Designing a nanobody against a Klebsiella DUF551 protein

The surface at issue is a patch of strands and loops on a DUF551 domain-containing protein from Klebsiella, where acidic and polar side chains lie among hydrophobic ones. The binder is a nanobody of 124 residues.

Target sequence: MPGKWIPVSEQMPVEFEAVIAFDGDQVYGEAMYSSGDGFTIDGYDPCDRVQLQSVTHWMPLPAAPEEVKGE

Starting nanobody: QVQLQESGGGLVQAGGSLKLSCTASGLTSPPSRMGWFRQIARKKREFVASISWIGGTTNYLDSVKGRFIISRDDAKNTLYLQMNSLKPEDTAVYYCAAIVSYSRGDRREFSYYWGQGTQVTVSS

Modelled complex:
Amino acid sequence: MPGKWIPVSEQMPVEFEAVIAFDGDQVYGEAMYSSGDGFTIDGYDPCDRVQLQSVTHWMPLPAAPEEVKGE
Amino acid sequence: QVQLQESGGGLVQAGGSLKLSCTASGLTSPPSRMGWFRQIARKKREFVASISWIGGTTNYLDSVKGRFIISRDDAKNTLYLQMNSLKPEDTAVYYCAAIVSYSRGDRREFSYYWGQGTQVTVSS
Repeated sequence: MPGKWIPVSEQMPVEFEAVIAFDGDQVYGEAMYSSGDGFTIDGYDPCDRVQLQSVTHWMPLPAAPEEVKGE
Repeated sequence: QVQLQESGGGLVQAGGSLKLSCTASGLTSPPSRMGWFRQIARKKREFVASISWIGGTTNYLDSVKGRFIISRDDAKNTLYLQMNSLKPEDTAVYYCAAIVSYSRGDRREFSYYWGQGTQVTVSS
């Protein structure tokens, strides 16, 4: 089902996938995953990213509104 | 000032090969990883391949596995991407990236440095 949270213990995103992340307290809608960096969000300085601590769940970004779900 | 300079792009027939190079200068610390990303017109920049500095661990976009090979030459501070069996859908601007890991206080942070890009065009 689209929009279902995926536990990090079950599956990780693919390398450099943009995702929605949950750290047990807050939802971050603009996170990115990489195996070397963990989950990150934009920092204050250009080109910097800040690692999130304790991410427990994630989900893929939703598809564009006009996208047709395949049968 | 950090500068990444790509080279080796160009026009090539489908099924052909190209080798991209990226030379980094001005880094104050060694990168933890380097990689290649590409951007097809009006789409978001897409990860292609990366290699870690220690251990040499590689990661690839699924659609390029078996066709593209990332490598580095530490003595020359140069990253390479050997692109084989090229397809028209590989047409893109290819960007080199260097990722420098550091700690600020209690936080792990990552600086991403990008090159200017090199055009790869694969004709049918």

Numbering is sequential along each chain and follows no antibody scheme. Each step mutates the incumbent, the best design so far, and is compared with it. All structures and binding effects here are calculated, and only experiments could confirm them.

What happens with F110Y/Y112D in the binder's CDR3 loop? The pair is computed to be unfavorable. One mutation adds a hydroxyl to a ring, and the other trades a ring for an acid. Neither the starting design nor the variant can be placed reliably on the target, so contacts cannot explain the difference. The starting design remains the incumbent.

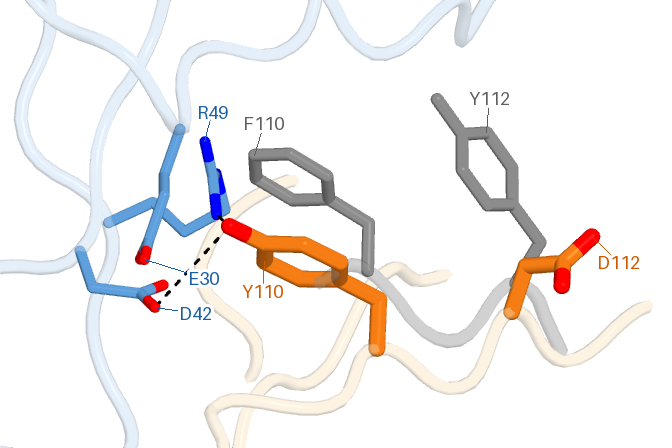
F110Y/Y112D, with the old binder laid onto the new pose, old side chains in gray, new ones in orange, and target Glu30, Asp42 and Arg49 in blue. Dashes in these pictures mark polar contacts in a single prediction; the text follows the consensus of the predictions, so the two can differ.

How does R33I/Y112G fare? It is predicted to be deleterious. CDR1 exchanges a positive charge for a branched hydrocarbon, while CDR3 loses an aromatic side chain. There is still no dependable complex to interpret, and both mutations are dropped.

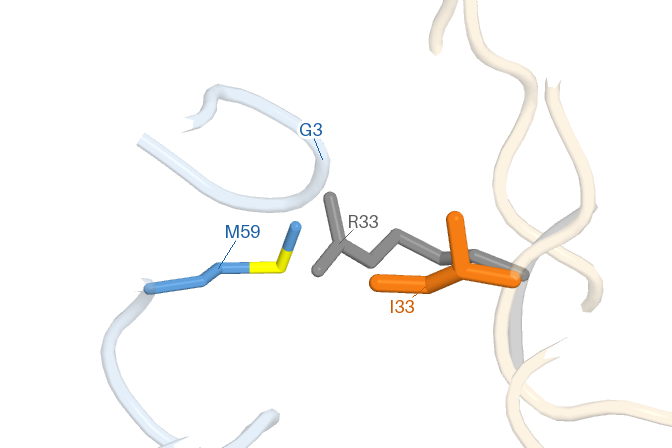
R33I near target Gly3 and Met59, with the old binder laid onto the new pose.

What about two amides, R33Q/S50N? This step is computed to be favorable, and a credible binding arrangement appears. Gln33 in CDR1 hydrogen bonds to target Ser34 and Asp37, while Asn50 in CDR2 rests against target Glu15 and hydrogen bonds to it. Amides can both donate and accept hydrogen bonds, which plausibly suits these hydroxyl and carboxylate partners. Neither mutation can be credited alone, and both enter the incumbent.

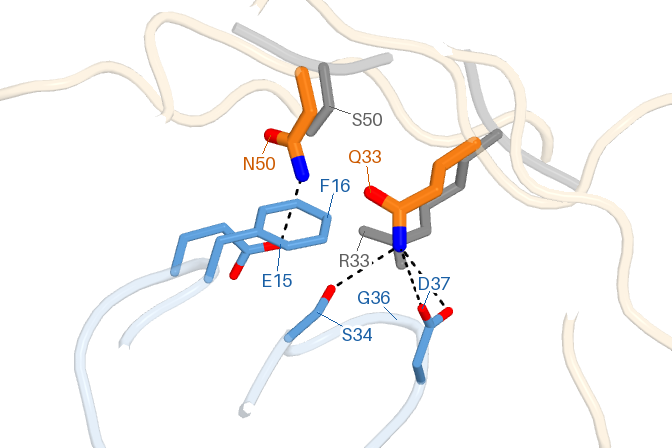
R33Q/S50N with target Glu15, Phe16, Ser34, Gly36 and Asp37.

Where does T57R/E109Y lead? It is predicted to be strongly beneficial, and both mutations are kept. Position 57 in CDR2 has no lasting target contact before or after. In CDR3, Glu109 lies against target Val50 but also near the like charge of target Asp48. Tyr109 keeps the packing without the charge, so relief of repulsion is a likely contributor, though it is not tested alone. Binder Tyr102 also gains packing against Asp48. The improvement comes despite the loss of binder Arg104's salt bridge to target Asp45 and binder Tyr112's backbone hydrogen bond to target Cys47.

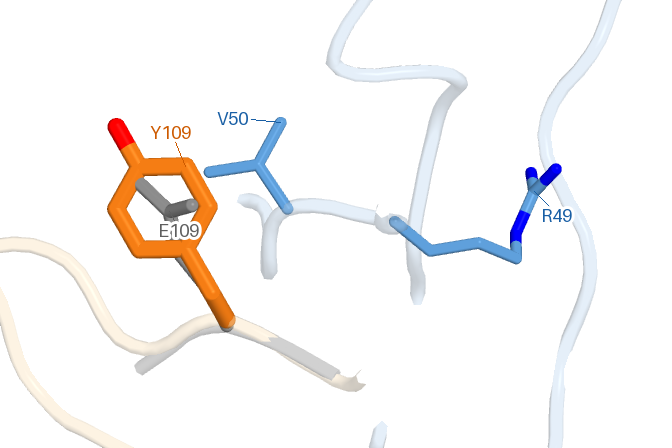
E109Y beside target Arg49 and Val50.

What follows from Y102D/Y109G/F110Y, all in CDR3? The set is computed to be highly unfavorable and is discarded. In the incumbent, Tyr102 packs and hydrogen bonds with target Asp48, Tyr109 covers target Val50, and Phe110 lies against target Asp37 and Thr40. The variant has no reliable placement. An acid beside Asp48 and the loss of a ring over Val50 are both plausible costs.

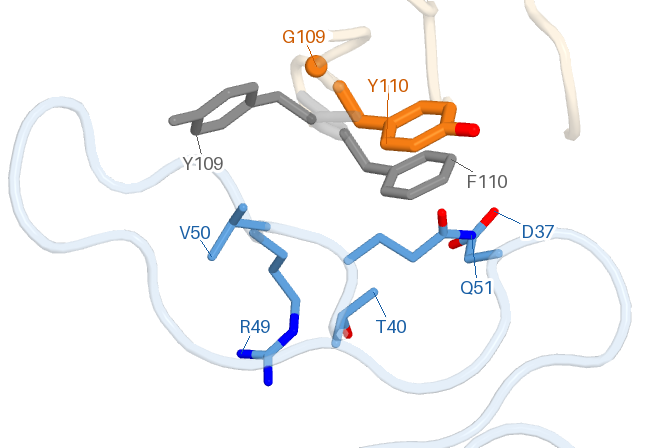
F110Y and Y109G laid onto the earlier pose, with target Asp37, Thr40, Arg49, Val50 and Gln51.

How does the design respond to N50S/R107W/Y112K? The change is predicted to be severely deleterious, so the incumbent stands. It alters Asn50, which bonds to target Glu15, along with two CDR3 residues: Arg107, against target Val50, and Tyr112, against target Phe16, Met32 and Arg49. Lysine may be a poor substitute for a ring among hydrophobic and positive neighbors, but with no trustworthy complex the blame cannot be divided.

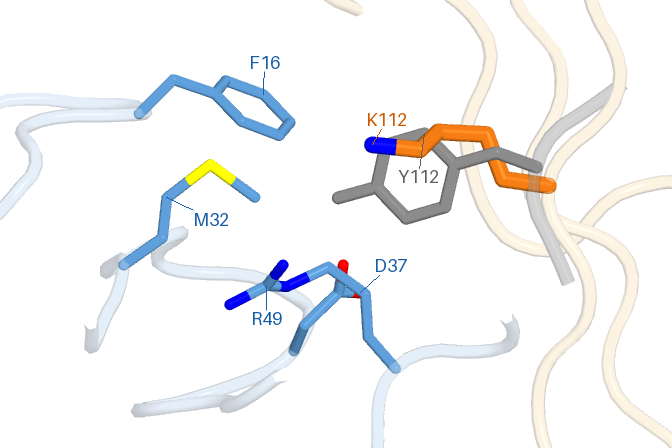
Y112K laid onto the earlier pose, with target Phe16, Met32, Asp37 and Arg49.

And if the combination is N50S/R107Q? It is computed to be unfavorable and is not kept. Binder Gln107 meets target Val50 as arginine does, and binder Tyr112 regains its backbone bond to target Cys47. Ser50, however, only grazes target Glu15 and Phe16, and the asparagine's hydrogen bond is gone. Serine is probably too short for this role.

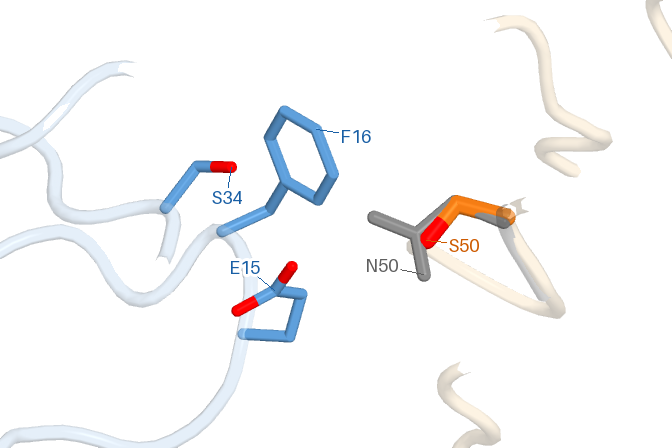
N50S with target Glu15, Phe16 and Ser34.

What does I99L/D106T do in CDR3? It is predicted to be strongly deleterious. The incumbent's Ile99 presses against target Phe16, and its Asp106 makes a backbone hydrogen bond with target Gln53. The variant cannot be positioned with confidence and is set aside. Leucine differs from isoleucine only in branching, so shape may matter here, although threonine could equally disturb the loop.

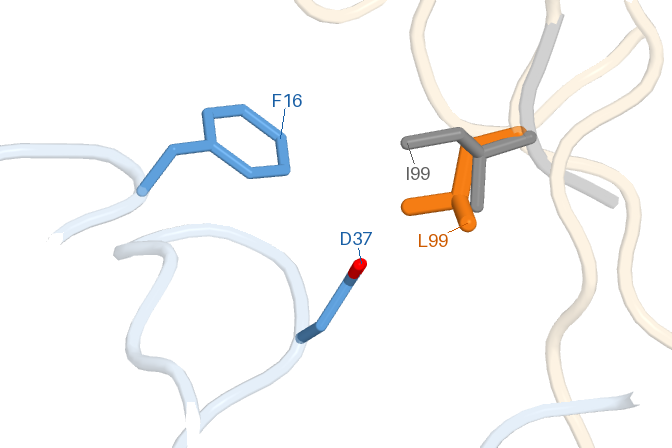
I99L laid onto the earlier pose, near target Phe16 and Asp37.

What should we expect of N50E/N59F in CDR2? The pair is computed to be very unfavorable, and the incumbent stays. Both binder asparagines lie against target Glu15, with Asn50 also hydrogen bonding to it. The variant's placement is uncertain, but Glu50 would presumably set one carboxylate against another, and Phe59 would add nonpolar bulk beside that charge.

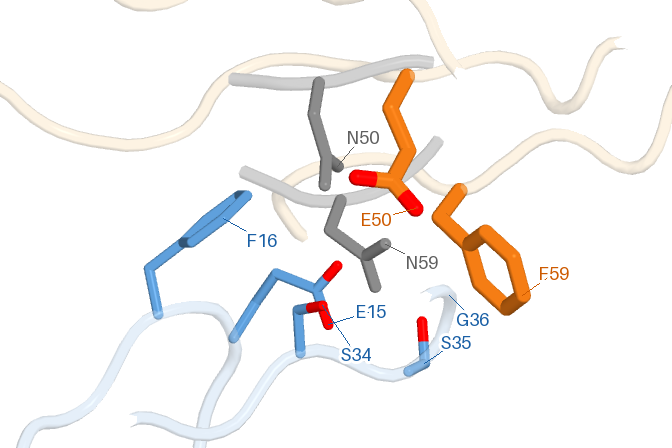
N50E/N59F with target Glu15, Phe16, Ser34, Ser35 and Gly36.

How do the smaller hydrophobic residues of I99V/F110L perform? They are predicted to be deleterious and are not carried forward. Binder Leu110 preserves the phenylalanine's packing on target Asp37 and Thr40 and its backbone bond to target Arg49. Val99 loses the isoleucine's contact with target Phe16 and merely brushes Asp37, while binder Asp106 loses its bond to target Gln53. Poorer coverage of Phe16 is a reasonable suspect.

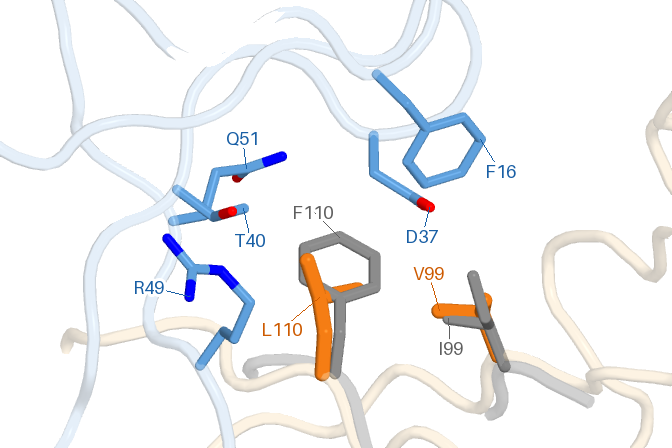
I99V/F110L with target Phe16, Asp37, Thr40, Arg49 and Gln51.

What comes of Q33I/N50S? The step is computed to be strongly unfavorable and is rejected. It removes the binder amides that hydrogen bond to target Ser34, Asp37 and Glu15, and no convincing complex remains. Isoleucine's side chain cannot hydrogen bond and serine has less reach, which supports the inference that these amides help locate the nanobody.

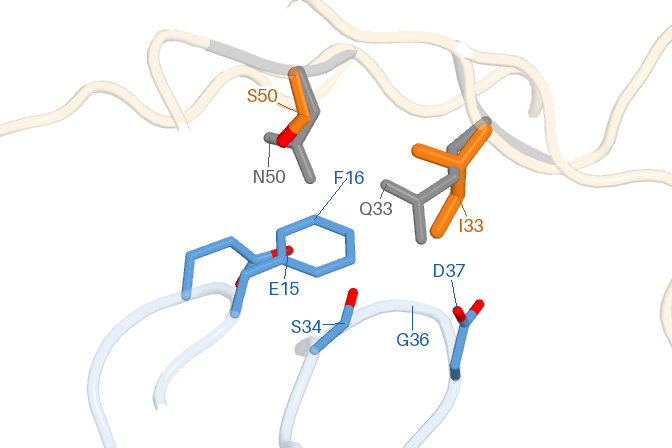
Q33I/N50S laid onto the earlier pose, with target Glu15, Phe16, Ser34 and Asp37.

What is the effect of F110Y/S111D? It is predicted to be highly deleterious, leaving the incumbent in place. Binder Phe110 sits on target Asp37 and Thr40, and its CDR3 neighbor Ser111 hydrogen bonds to target Asp48. The variant offers no dependable contacts to inspect. Aspartate would probably repel Asp48, and the added hydroxyl at 110 may carry a cost of its own.

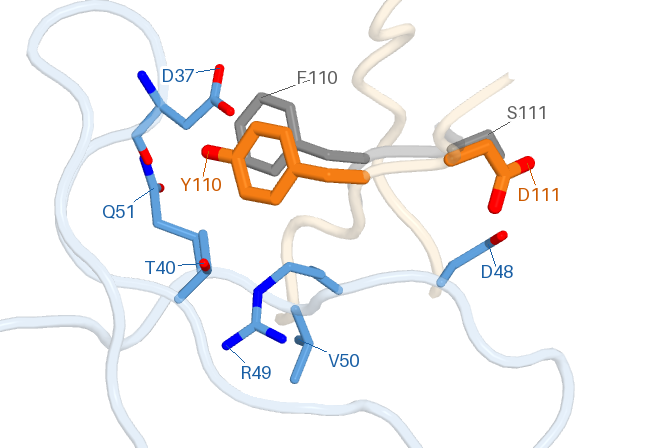
F110Y/S111D laid onto the earlier pose, with target Asp37, Thr40, Asp48 and Arg49.

How does R108G/F110L/S111T compare? This CDR3 trio is computed to be unfavorable and is dropped, although much of the interface survives. Gly108 keeps the backbone bond to target Gln51, Leu110 keeps the phenylalanine's contacts and also reaches Gln51, and Thr111 still bonds to target Asp48. Binder Ser32 even gains a hydrogen bond to target Asp37. What disappears is the packing of binder Arg108 on Gln51 and of binder Arg107 on target Val50. That loss, or glycine's flexibility, may outweigh the gains.

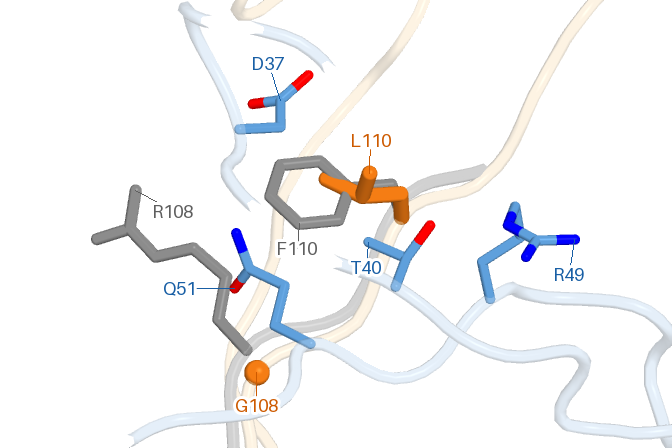
R108G and F110L with target Asp37, Thr40, Arg49 and Gln51.

What would N50K/D106S bring? It is predicted to be deleterious. Binder Lys50 replaces the asparagine's hydrogen bond to target Glu15 with a salt bridge, lies against target Glu15 and Phe16, and bonds to target Ser35. Ser106 retains the backbone bond with target Gln53. Binder Gln33 adds packing on target Gly36, and binder Tyr112 a backbone bond to target Cys47. These richer contacts do not explain the result, and the incumbent is unchanged.

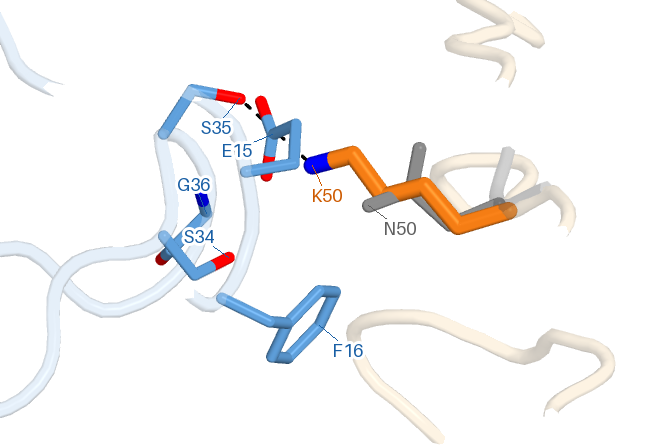
N50K with target Glu15, Phe16, Ser34, Ser35 and Gly36.

What about Y102M/R107L? The pair is computed to be very unfavorable and is discarded. Binder Tyr102 offers target Asp48 both packing and a hydrogen bond, while binder Arg107 lies along target Val50. Leucine might seem a natural partner for valine, yet the variant finds no reliable arrangement. Losing the tyrosine's bond is one possible cause.

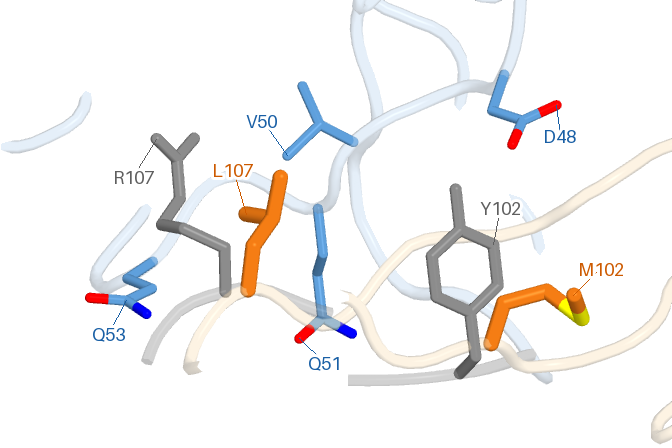
Y102M/R107L laid onto the earlier pose, with target Asp48, Val50, Gln51 and Gln53.

How does N59S/I99V/S111L turn out? It is predicted to be severely deleterious, so the incumbent holds. The original binder residues meet target Glu15, Phe16 and Asp48, respectively, and the variant cannot be placed securely. Two side chains shrink and the third loses its hydrogen-bonding hydroxyl, so several parts of the interface may weaken together.

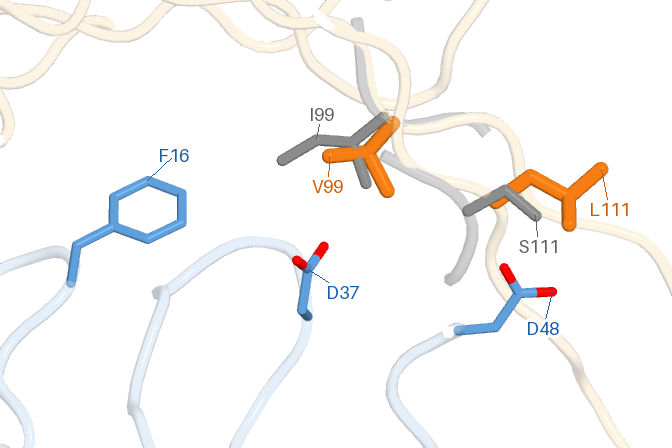
I99V and S111L laid onto the earlier pose, with target Phe16, Asp37 and Asp48.

What happens under S32T/Y112F? The step is computed to be strongly unfavorable and is not adopted. Ser32 in CDR1 only skims target Asp37, whereas Tyr112 nestles against target Phe16, Met32 and Arg49. Adding one methyl group and removing one hydroxyl leaves the binding arrangement in doubt, and the incumbent's contacts give no clear reason for so large an effect.

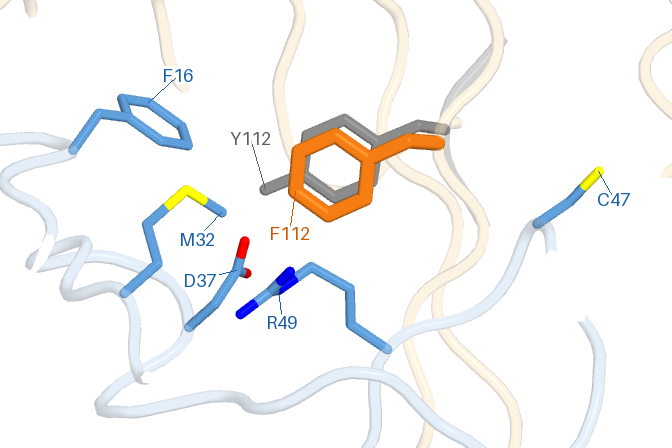
Y112F with target Phe16, Met32, Asp37, Cys47 and Arg49.

Where does I99N/F110R take the design? It is predicted to be highly deleterious, and the incumbent remains. Binder Ile99 on target Phe16 and binder Phe110 on target Asp37 and Thr40 both give way to polar residues, and no credible complex emerges. Although arginine could in principle pair with Asp37, one or both positions seem to need nonpolar packing.

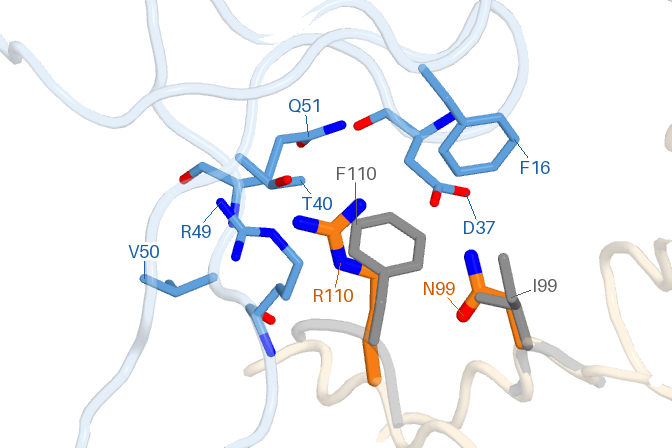
I99N/F110R laid onto the earlier pose, with target Phe16, Asp37, Thr40 and Arg49.

What does R108K/Y109F/S111H yield? It is predicted to be beneficial and becomes the incumbent. Binder Lys108 keeps the arginine's packing and backbone bond with target Gln51, and Phe109 covers target Val50 as tyrosine does. His111 preserves the serine's hydrogen bond to target Asp48 and adds packing against target Cys47 and Asp48, while binder Tyr112 recovers its backbone bond to Cys47. The histidine ring may supply the gain, but the three mutations are not separated.

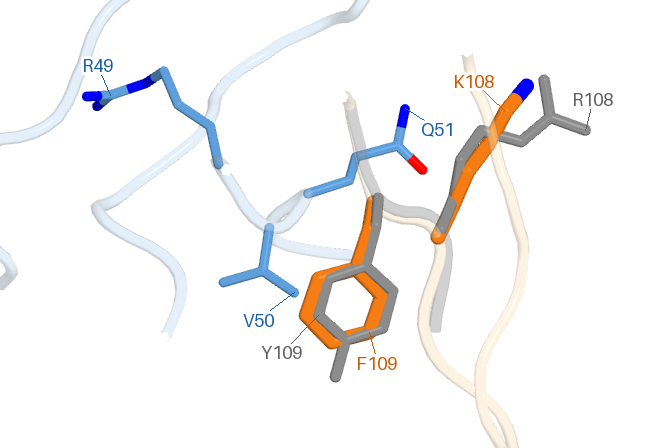
R108K and Y109F with target Arg49, Val50 and Gln51.

The best design overall therefore carries R33Q/S50N/T57R/R108K/E109F/S111H. It is computed to be far more favorable than the start, and its interface is predicted with moderate confidence.

Final nanobody: QVQLQESGGGLVQAGGSLKLSCTASGLTSPPSQMGWFRQIARKKREFVANISWIGGRTNYLDSVKGRFIISRDDAKNTLYLQMNSLKPEDTAVYYCAAIVSYSRGDRKFFHYYWGQGTQVTVSS

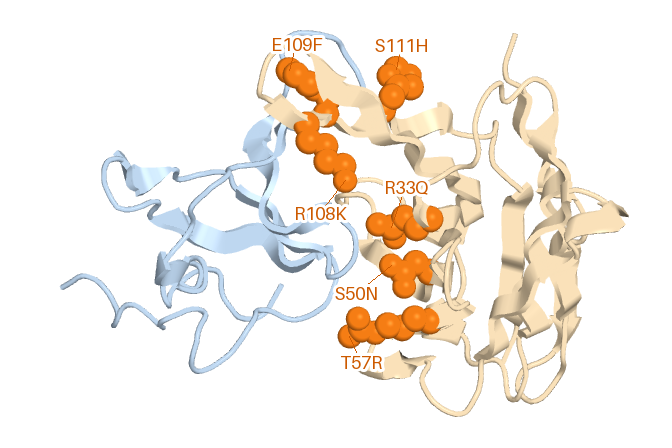
The whole final complex, with the target in pale blue, the binder in pale orange and the side chains that differ from the start as orange spheres.

What, then, does this target want from a binder? The predictions favor a CDR3 that runs alongside the target's backbone, with binder Lys108, Phe110 and Tyr112 making main-chain hydrogen bonds to target Gln51, Arg49 and Cys47. Side chains fill in around this pairing. The favored design has a long one at binder position 108 against Gln51, an uncharged aromatic at 109 joining Arg107 on target Val50, and phenylalanine at 110 over target Asp37 and Thr40. Target Phe16 forms a hydrophobic center, met by binder Ile99, Tyr112 and Gln33 and by framework Phe37 and Phe47.

At the target's acids, the predictions favor hydrogen-bond donors that need no charge: binder Gln33 for target Asp37 and neighboring Ser34, binder Asn50 for target Glu15, and binder Tyr102 and His111 for target Asp48. They disfavor designs that put acids beside Glu15 or Asp48, reduce packing residues to glycine, or replace binder Ile99, Phe110 or Tyr112, even with close relatives. Because every step combines mutations, these preferences remain inferences. Extra contacts, even a salt bridge, do not by themselves guarantee better predicted binding.